The target is N-acetylglutamate synthase.

Target sequence: MPTYHNKIFRPVQNTGNGETSSETRFHYQQSGNILSAAYQGGRIIQGHLLGLVDESGCIDMVYHQINDRGEIMTGKCHSIPEILPNGKIRLHEKWAWTSGDMSEGYSVIEEV

Starting binder sequence: MTENEKMDVRVLIKELEKEKKHGSGRDKKIVREVIRLFKNVKVYDAEFLRKVLKLLQMADPKRFILLAFIAQSQLDDKENQ

The two are predicted to dock like this:
Amino acid sequence: MPTYHNKIFRPVQNTGNGETSSETRFHYQQSGNILSAAYQGGRIIQGHLLGLVDESGCIDMVYHQINDRGEIMTGKCHSIPEILPNGKIRLHEKWAWTSGDMSEGYSVIEEV
Amino acid sequence: MTENEKMDVRVLIKELEKEKKHGSGRDKKIVREVIRLFKNVKVYDAEFLRKVLKLLQMADPKRFILLAFIAQSQLDDKENQ
Repeated sequence: MPTYHNKIFRPVQNTGNGETSSETRFHYQQSGNILSAAYQGGRIIQGHLLGLVDESGCIDMVYHQINDRGEIMTGKCHSIPEILPNGKIRLHEKWAWTSGDMSEGYSVIEEV
Repeated sequence: MTENEKMDVRVLIKELEKEKKHGSGRDKKIVREVIRLFKNVKVYDAEFLRKVLKLLQMADPKRFILLAFIAQSQLDDKENQ
């Protein structure tokens, strides 16, 4: 089971109206099965997430962030881990906004 | 199969197991067949991944889009690298 504590993730791919860019960085922390992270970069001034990691390393999380228009955006996300040949983690994510237009998207982030 | 591939397979089987009780009878049959493919995989290669994708295309796309993205991403990695 992969662990996320003290790992930094970067976006590789995102669809739809997501706010991440190549500059966005996610700083993950984990205590037991509780995941938290702070993130920033791109259109995201400041963001935070809180999640639960299951025994396979999959994550269910909620997040909230302030974008470059001063808006508070909230959402939920389900992440599925993949272990790359070099041992680093790639996360495949299905996210949905719980604010604004309630749209959905898919993203990939990778451990730096 | 490498140890990393074995771990990836275990994760995907677990995600698929969550789905096998839901959806149409056709979707349930497809989920069970995909689980069977992962449980019996010996070589985690492009041919295997194409087989998985073909089955997922026959199911409800909204339910399996994340799994299809993962399979497609892995297929692209094997064909481009």

All structures here, and all verdicts on whether an edit helps or harms binding, are computed rather than measured.

## Mutant 1: positions 7 and 65

The binder's Met7, in helix 1, rests against target Met1, and its Ile65, in helix 4, against target Tyr106. What do Met7→Val and Ile65→Trp do together?

Prediction: The effect is negative. The mutant cannot be placed reliably on the target, and neither edit can be blamed separately.

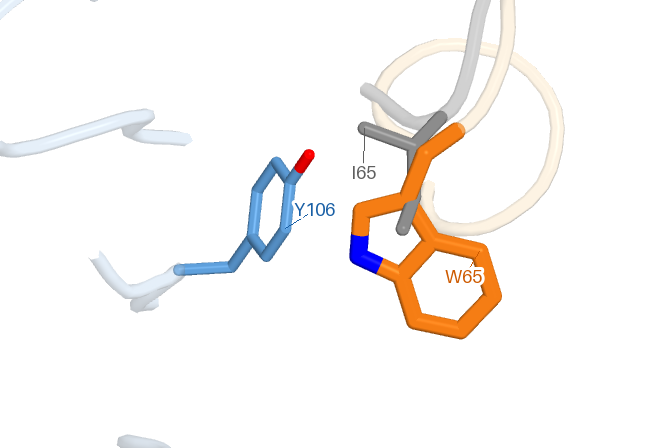
Ile65→Trp beside target Tyr106, with the old side chain gray, the new one orange and target residues blue. These views use one predicted model apiece and draw its polar contacts as dashes; some don't hold up in repeat predictions, and the text doesn't count them.

## Mutant 2: positions 11 and 66

Binder Val11 touches target Ser56 and Pro81, while binder Leu66 lies against target Ile80 and His92. How do Val11→Glu and Leu66→Ala fare?

Prediction: A strongly negative effect, with no dependable binding geometry. The added charge, the lost nonpolar surface or both could be responsible.

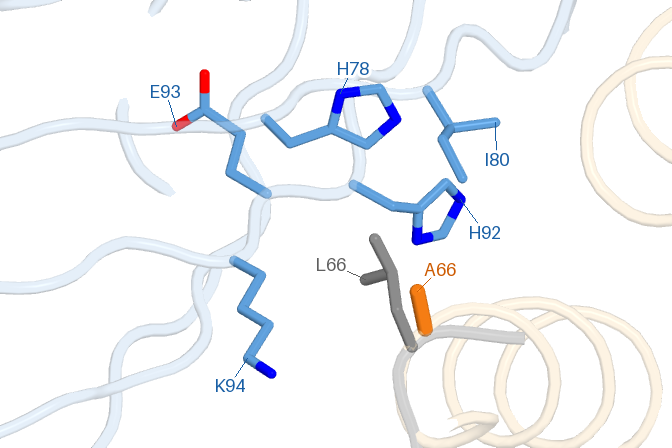
Leu66→Ala, overlaid on the earlier design's pose, near target Ile80 and His92.

## Mutant 3: position 11

What about Val11→Leu alone, which keeps the side chain beside target Ser56 and Pro81 nonpolar?

Prediction: The effect is negative, and the placement is again uncertain. This spot may prefer a compact side chain, as leucine and glutamate both reach farther than valine.

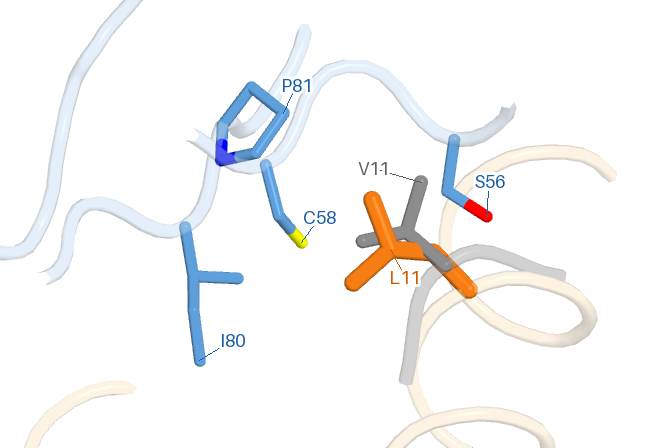
Val11→Leu near target Ser56 and Pro81.

## Mutant 4: positions 8 and 66

Binder Asp8 hydrogen-bonds to the backbone of target Ile83 and sits against the target's similarly charged Glu82. What follows from Asp8→Ile, paired with Leu66→Thr over target Ile80 and His92?

Prediction: The pair has a large negative effect, with no trustworthy complex to explain it. The starting design remains the incumbent, the best so far.

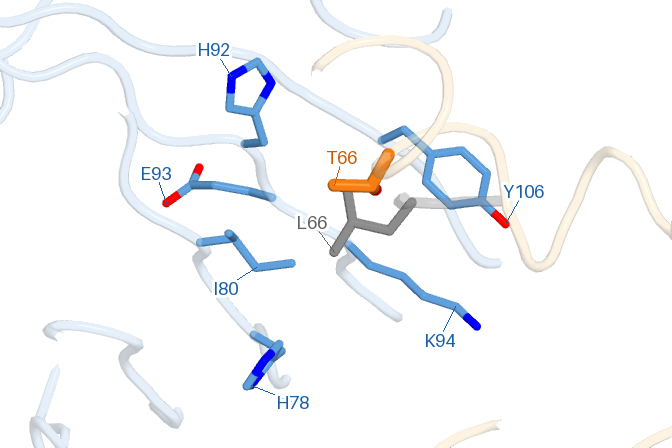
Leu66→Thr near target Ile80, His92 and Tyr106.

## Mutant 5: position 67

Leu67, in the binder's helix 4, makes no consistent contact with the target. What does Leu67→Phe do?

Prediction: The effect is strongly positive, and this mutant becomes the incumbent. Phe67 only grazes target Ile80. The backbone of binder Lys62 gains a hydrogen bond to target Lys94, and binder Lys14 trades target Glu55 for Ser56. So light a touch hardly explains the gain; perhaps the ring helps seat the helices.

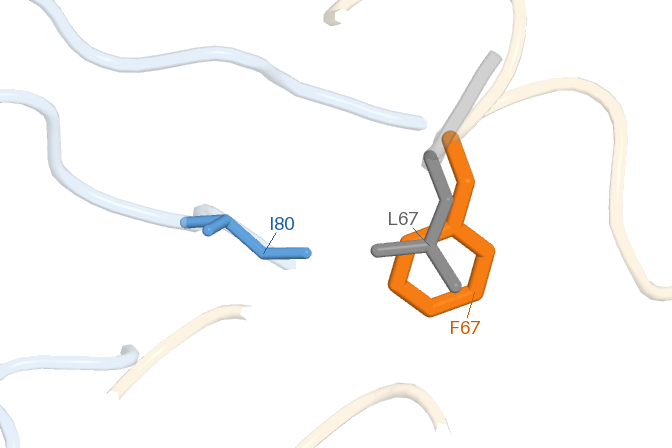
Leu67→Phe beside target Ile80.

## Mutant 6: positions 15 and 74

Binder Glu15 touches target Cys58 and Ile80 and hydrogen-bonds to His78, near the like charge of Asp54. Binder Gln74 hydrogen-bonds to target Glu82. What happens with Glu15→Asp and Gln74→His?

Prediction: Together they have a strongly negative effect. Both new residues keep the old partners, so the contacts leave the loss unexplained.

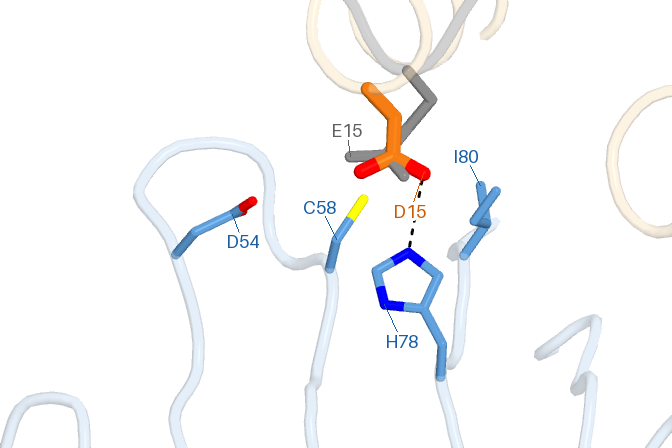
Glu15→Asp among target Asp54, Cys58, His78 and Ile80.

## Mutant 7: positions 67 and 70

Binder Phe67 brushes target Ile80, and binder Ile70 spans target Ile80 and His92. Where do Phe67→Tyr and Ile70→Val lead?

Prediction: To a large negative effect. Tyr67 settles against target Ile80, while Val70 keeps only His92. A hydroxyl near a nonpolar patch may be costly, as may valine's shorter reach.

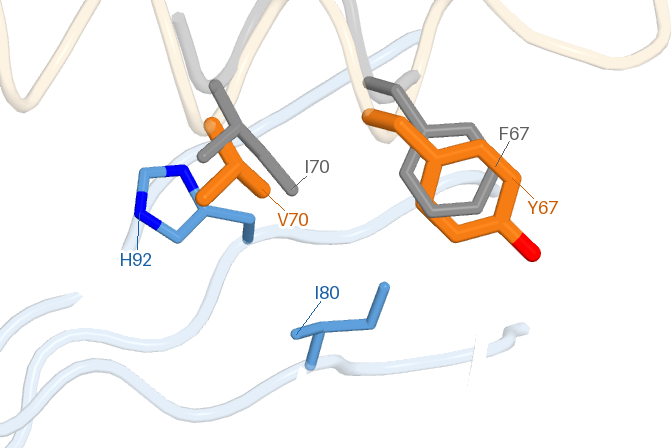
Ile70→Val and Phe67→Tyr beside target Ile80 and His92.

## Mutant 8: position 67

Phe67→Met exchanges the ring at the edge of target Ile80 for a flexible chain. How does it compare?

Prediction: The effect is strongly negative. Met67 finds no lasting target contact, and binder Lys62 and Leu66 both lose target Lys94. Since leucine also does much worse here, the ring's shape probably matters beyond its nonpolar character.

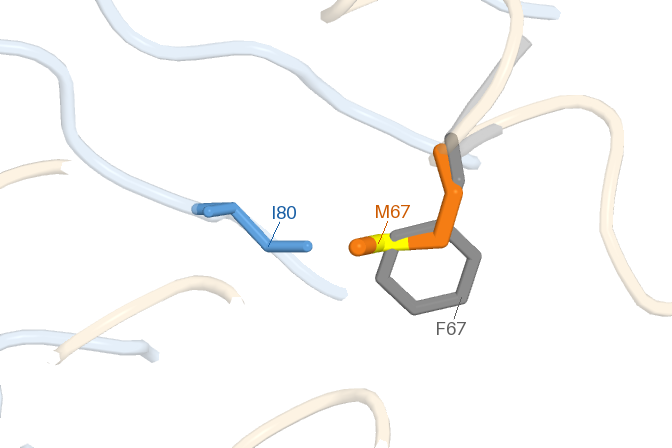
Phe67→Met beside target Ile80.

## Mutant 9: position 69

Binder Phe69 leans on target Tyr106. What does adding a hydroxyl through Phe69→Tyr change?

Prediction: A large negative effect follows. Tyr69 still meets target Tyr106, while binder Lys14 loses target Ser56. These contacts explain little, though the hydroxyl may give up water without finding a partner.

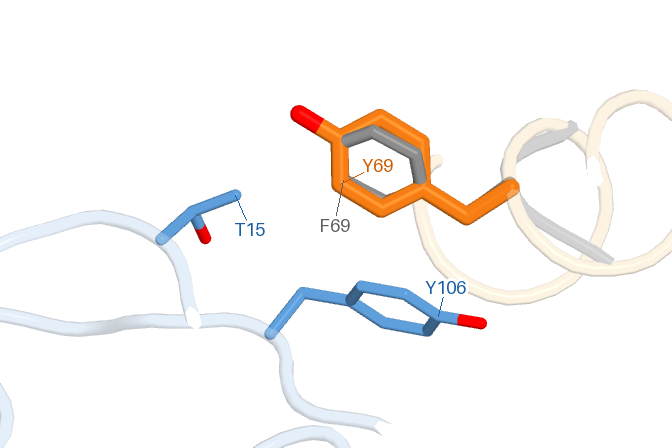
Phe69→Tyr near target Thr15 and Tyr106.

## Mutant 10: position 7

In the incumbent, Met7 just skims target Met1 and Pro2. How does Met7→Trp fare?

Prediction: Its effect is negative. Trp7 contacts target Met1, Pro2, Ser56 and Ile83, but binder Lys14 loses target Ser56 and a salt bridge to Asp54. The bulky ring may displace more useful interactions than it adds.

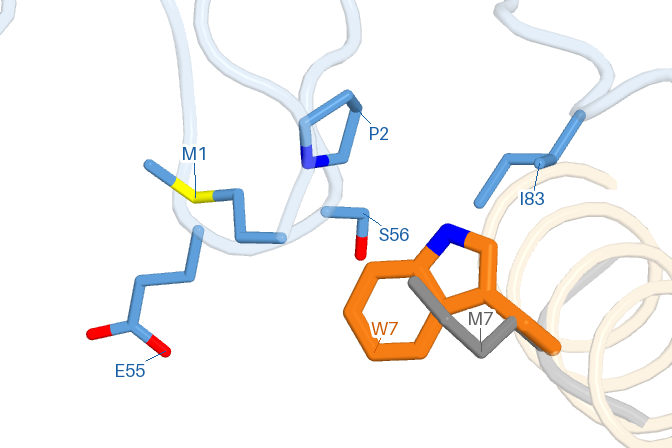
Met7→Trp among target Met1, Pro2, Ser56 and Ile83.

## Mutant 11: position 65

Ile65→Gly removes a binder side chain that rests on target Tyr106. What is the result?

Prediction: A positive effect, and a new incumbent. Gly65 scarcely reaches Tyr106, but binder Phe69 gains target Gln13 and Ser107, and binder Leu66 gains target Glu93. Less bulk may let helix 4 sit closer, which would also fit the poor showing of the Trp65 pair.

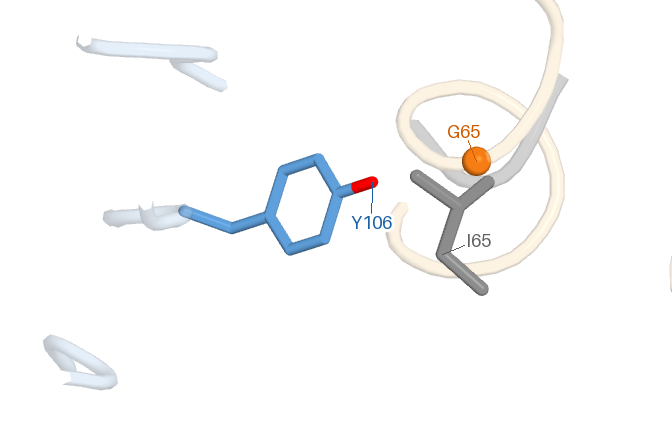
Ile65→Gly beside target Tyr106.

## Mutant 12: positions 8 and 70

Binder Asp8 still bonds to the target's Ile83 backbone, and binder Ile70 covers target Ile80 and His92. What do Asp8→Ile and Ile70→Val do?

Prediction: The combined effect is negative. Ile8 lacks the hydrogen bond and only brushes target Ile80, Pro81 and Glu82, while Val70 again loses Ile80. Either loss could matter.

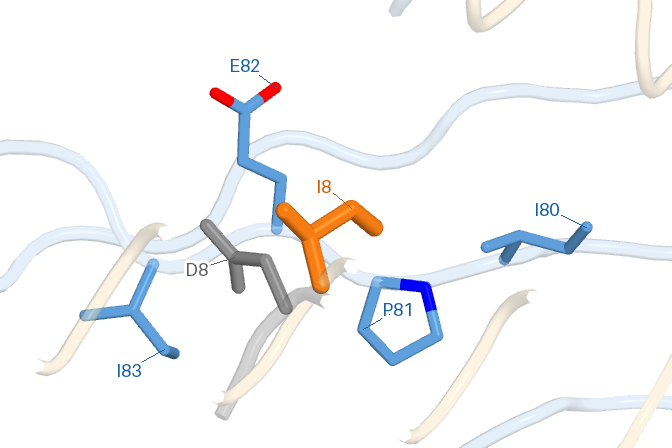
Asp8→Ile near target Ile80, Pro81, Glu82 and Ile83.

## Mutant 13: position 8

And Asp8→Ile alone, which removes both the like charge beside target Glu82 and the group that bonds to Ile83?

Prediction: This too has a negative effect. Ile8 lies against target Glu82, and binder Gln74 loses its packing there. Aspartate's hydrogen bond seems to outweigh any repulsion.

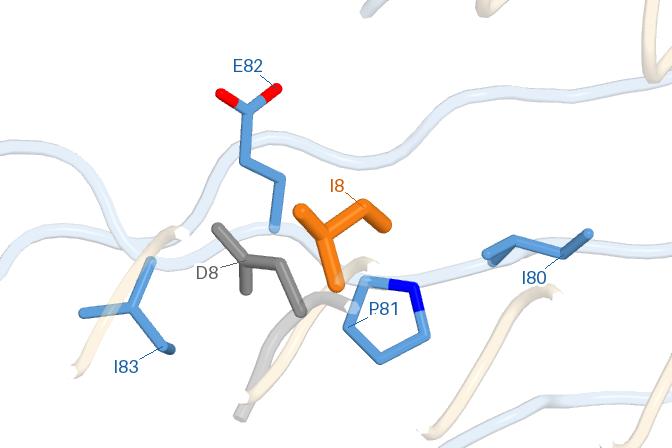
Asp8→Ile beside target Glu82 and Ile83.

## Mutant 14: positions 7 and 73

Binder Met7 now has no stable target contact, and binder Ser73 lightly touches target Arg90, His92 and Val108. What comes of Met7→Tyr with Ser73→Val?

Prediction: The effect is positive, and both edits pass into the incumbent. Tyr7 nestles against target Pro2, Pro81 and Ile83 and hydrogen-bonds to the Ser56 backbone, while Val73 rests on target His92. Binder Lys14 also gains a hydrogen bond to Ser56. Tyrosine may suit these loops better than tryptophan, but the credit cannot be divided between the edits.

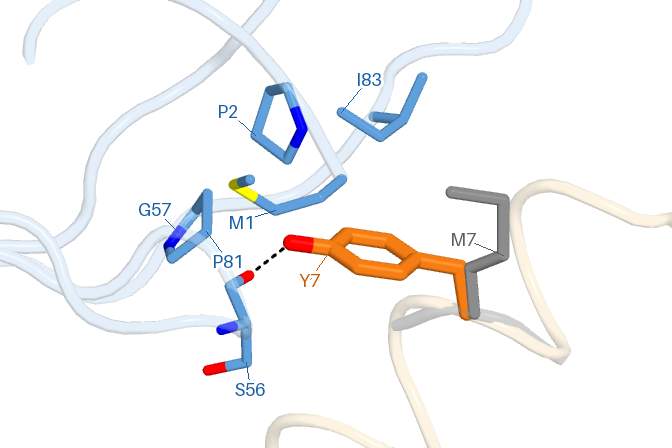
Met7→Tyr among target Pro2, Ser56, Pro81 and Ile83.

## Mutant 15: position 66

Binder Leu66 now contacts target Ile80, His92, Lys94 and Tyr106. What does the shortening in Leu66→Val do?

Prediction: The effect is roughly neutral, so the incumbent stays. Val66 loses target Ile80 and His92, but its backbone hydrogen-bonds to Tyr106, which may compensate.

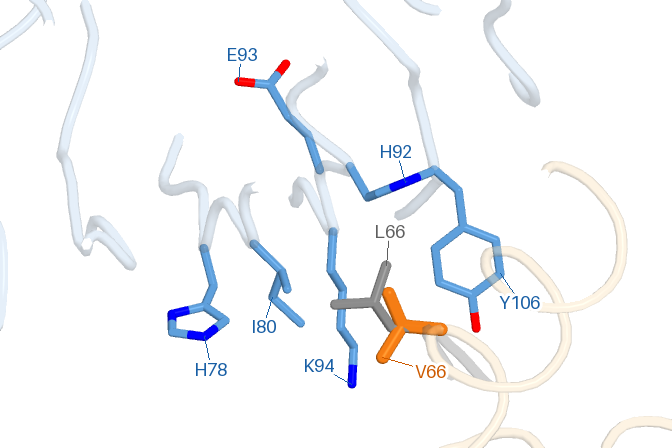
Leu66→Val near target Ile80, His92, Lys94 and Tyr106.

## Mutant 16: position 66

What if Leu66→Asn puts a polar amide among those same target residues?

Prediction: Little changes, and leucine is kept. Asn66 makes the same contacts as valine, suggesting that this design does not depend on a nonpolar side chain here.

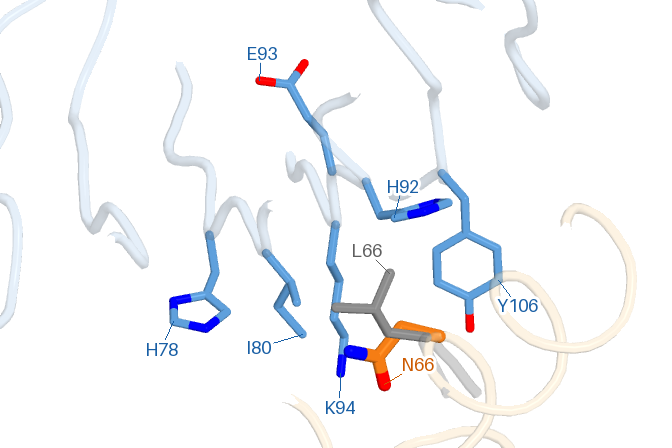
Leu66→Asn near target Ile80, His92, Lys94 and Tyr106.

## Mutant 17: position 66

How does that target patch take an aromatic ring, with Leu66→Tyr?

Prediction: The effect is again about neutral, and the incumbent stands. Tyr66 packs more widely and hydrogen-bonds to the backbone of target His78, Ile80 and His92. However, binder Ile70 loses target Ile80, and binder Lys62 its bond to target Lys94, so gains and losses may cancel.

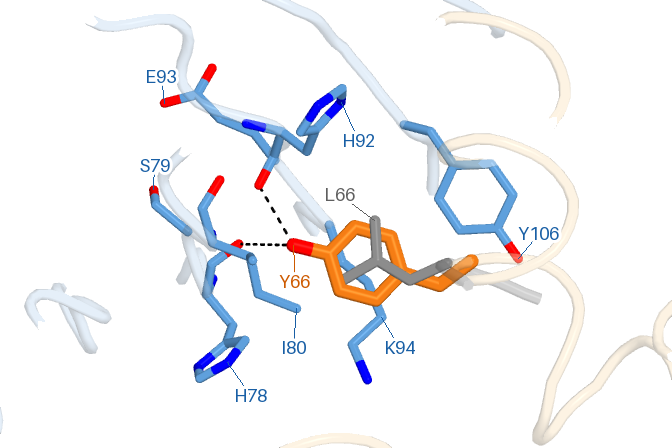
Leu66→Tyr among target His78, Ile80, His92, Lys94 and Tyr106.

## What the target wants

The best design is mutant 14, which carries Met7→Tyr, Ile65→Gly, Leu67→Phe and Ser73→Val. It is predicted to bind far better than the start, and its interface is modelled with confidence.

Final binder sequence: MTENEKYDVRVLIKELEKEKKHGSGRDKKIVREVIRLFKNVKVYDAEFLRKVLKLLQMADPKRFGLFAFIAQVQLDDKENQ

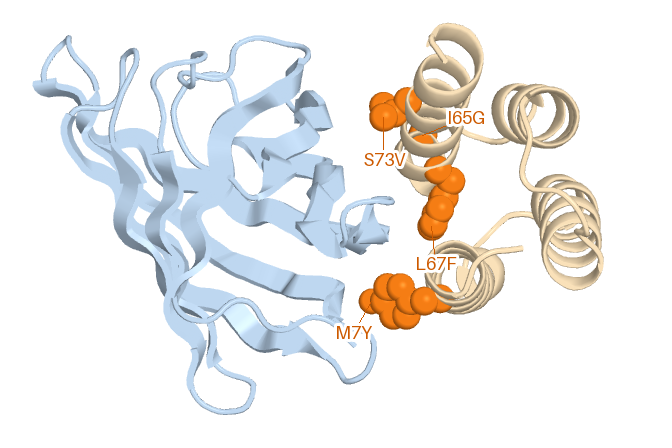
The whole final complex, with the target pale blue, the binder pale orange and side chains that differ from the start as orange spheres.

On the binder's helix 4, the predictions favor a largely nonpolar face against the target strands bearing Ile80, His92 and Tyr106. That means phenylalanine at binder positions 67 and 69, minimal bulk at 65, and probably isoleucine at 70, which is changed only in pairs. Position 66 accepts varied side chains in the best design.

On helix 1, they favor hydrogen bonds to the target's backbone, from Asp8 and from Tyr7, whose benefit is seen only together with Val73. Compact Val11 is best retained, as is the polar pair Glu15 and Gln74.

They disfavor tryptophan at 7, isoleucine at 8, longer side chains at 11, leucine or methionine at 67, and a hydroxyl on the ring at 69. Extra contacts at one position need not improve predicted binding when other residues lose theirs.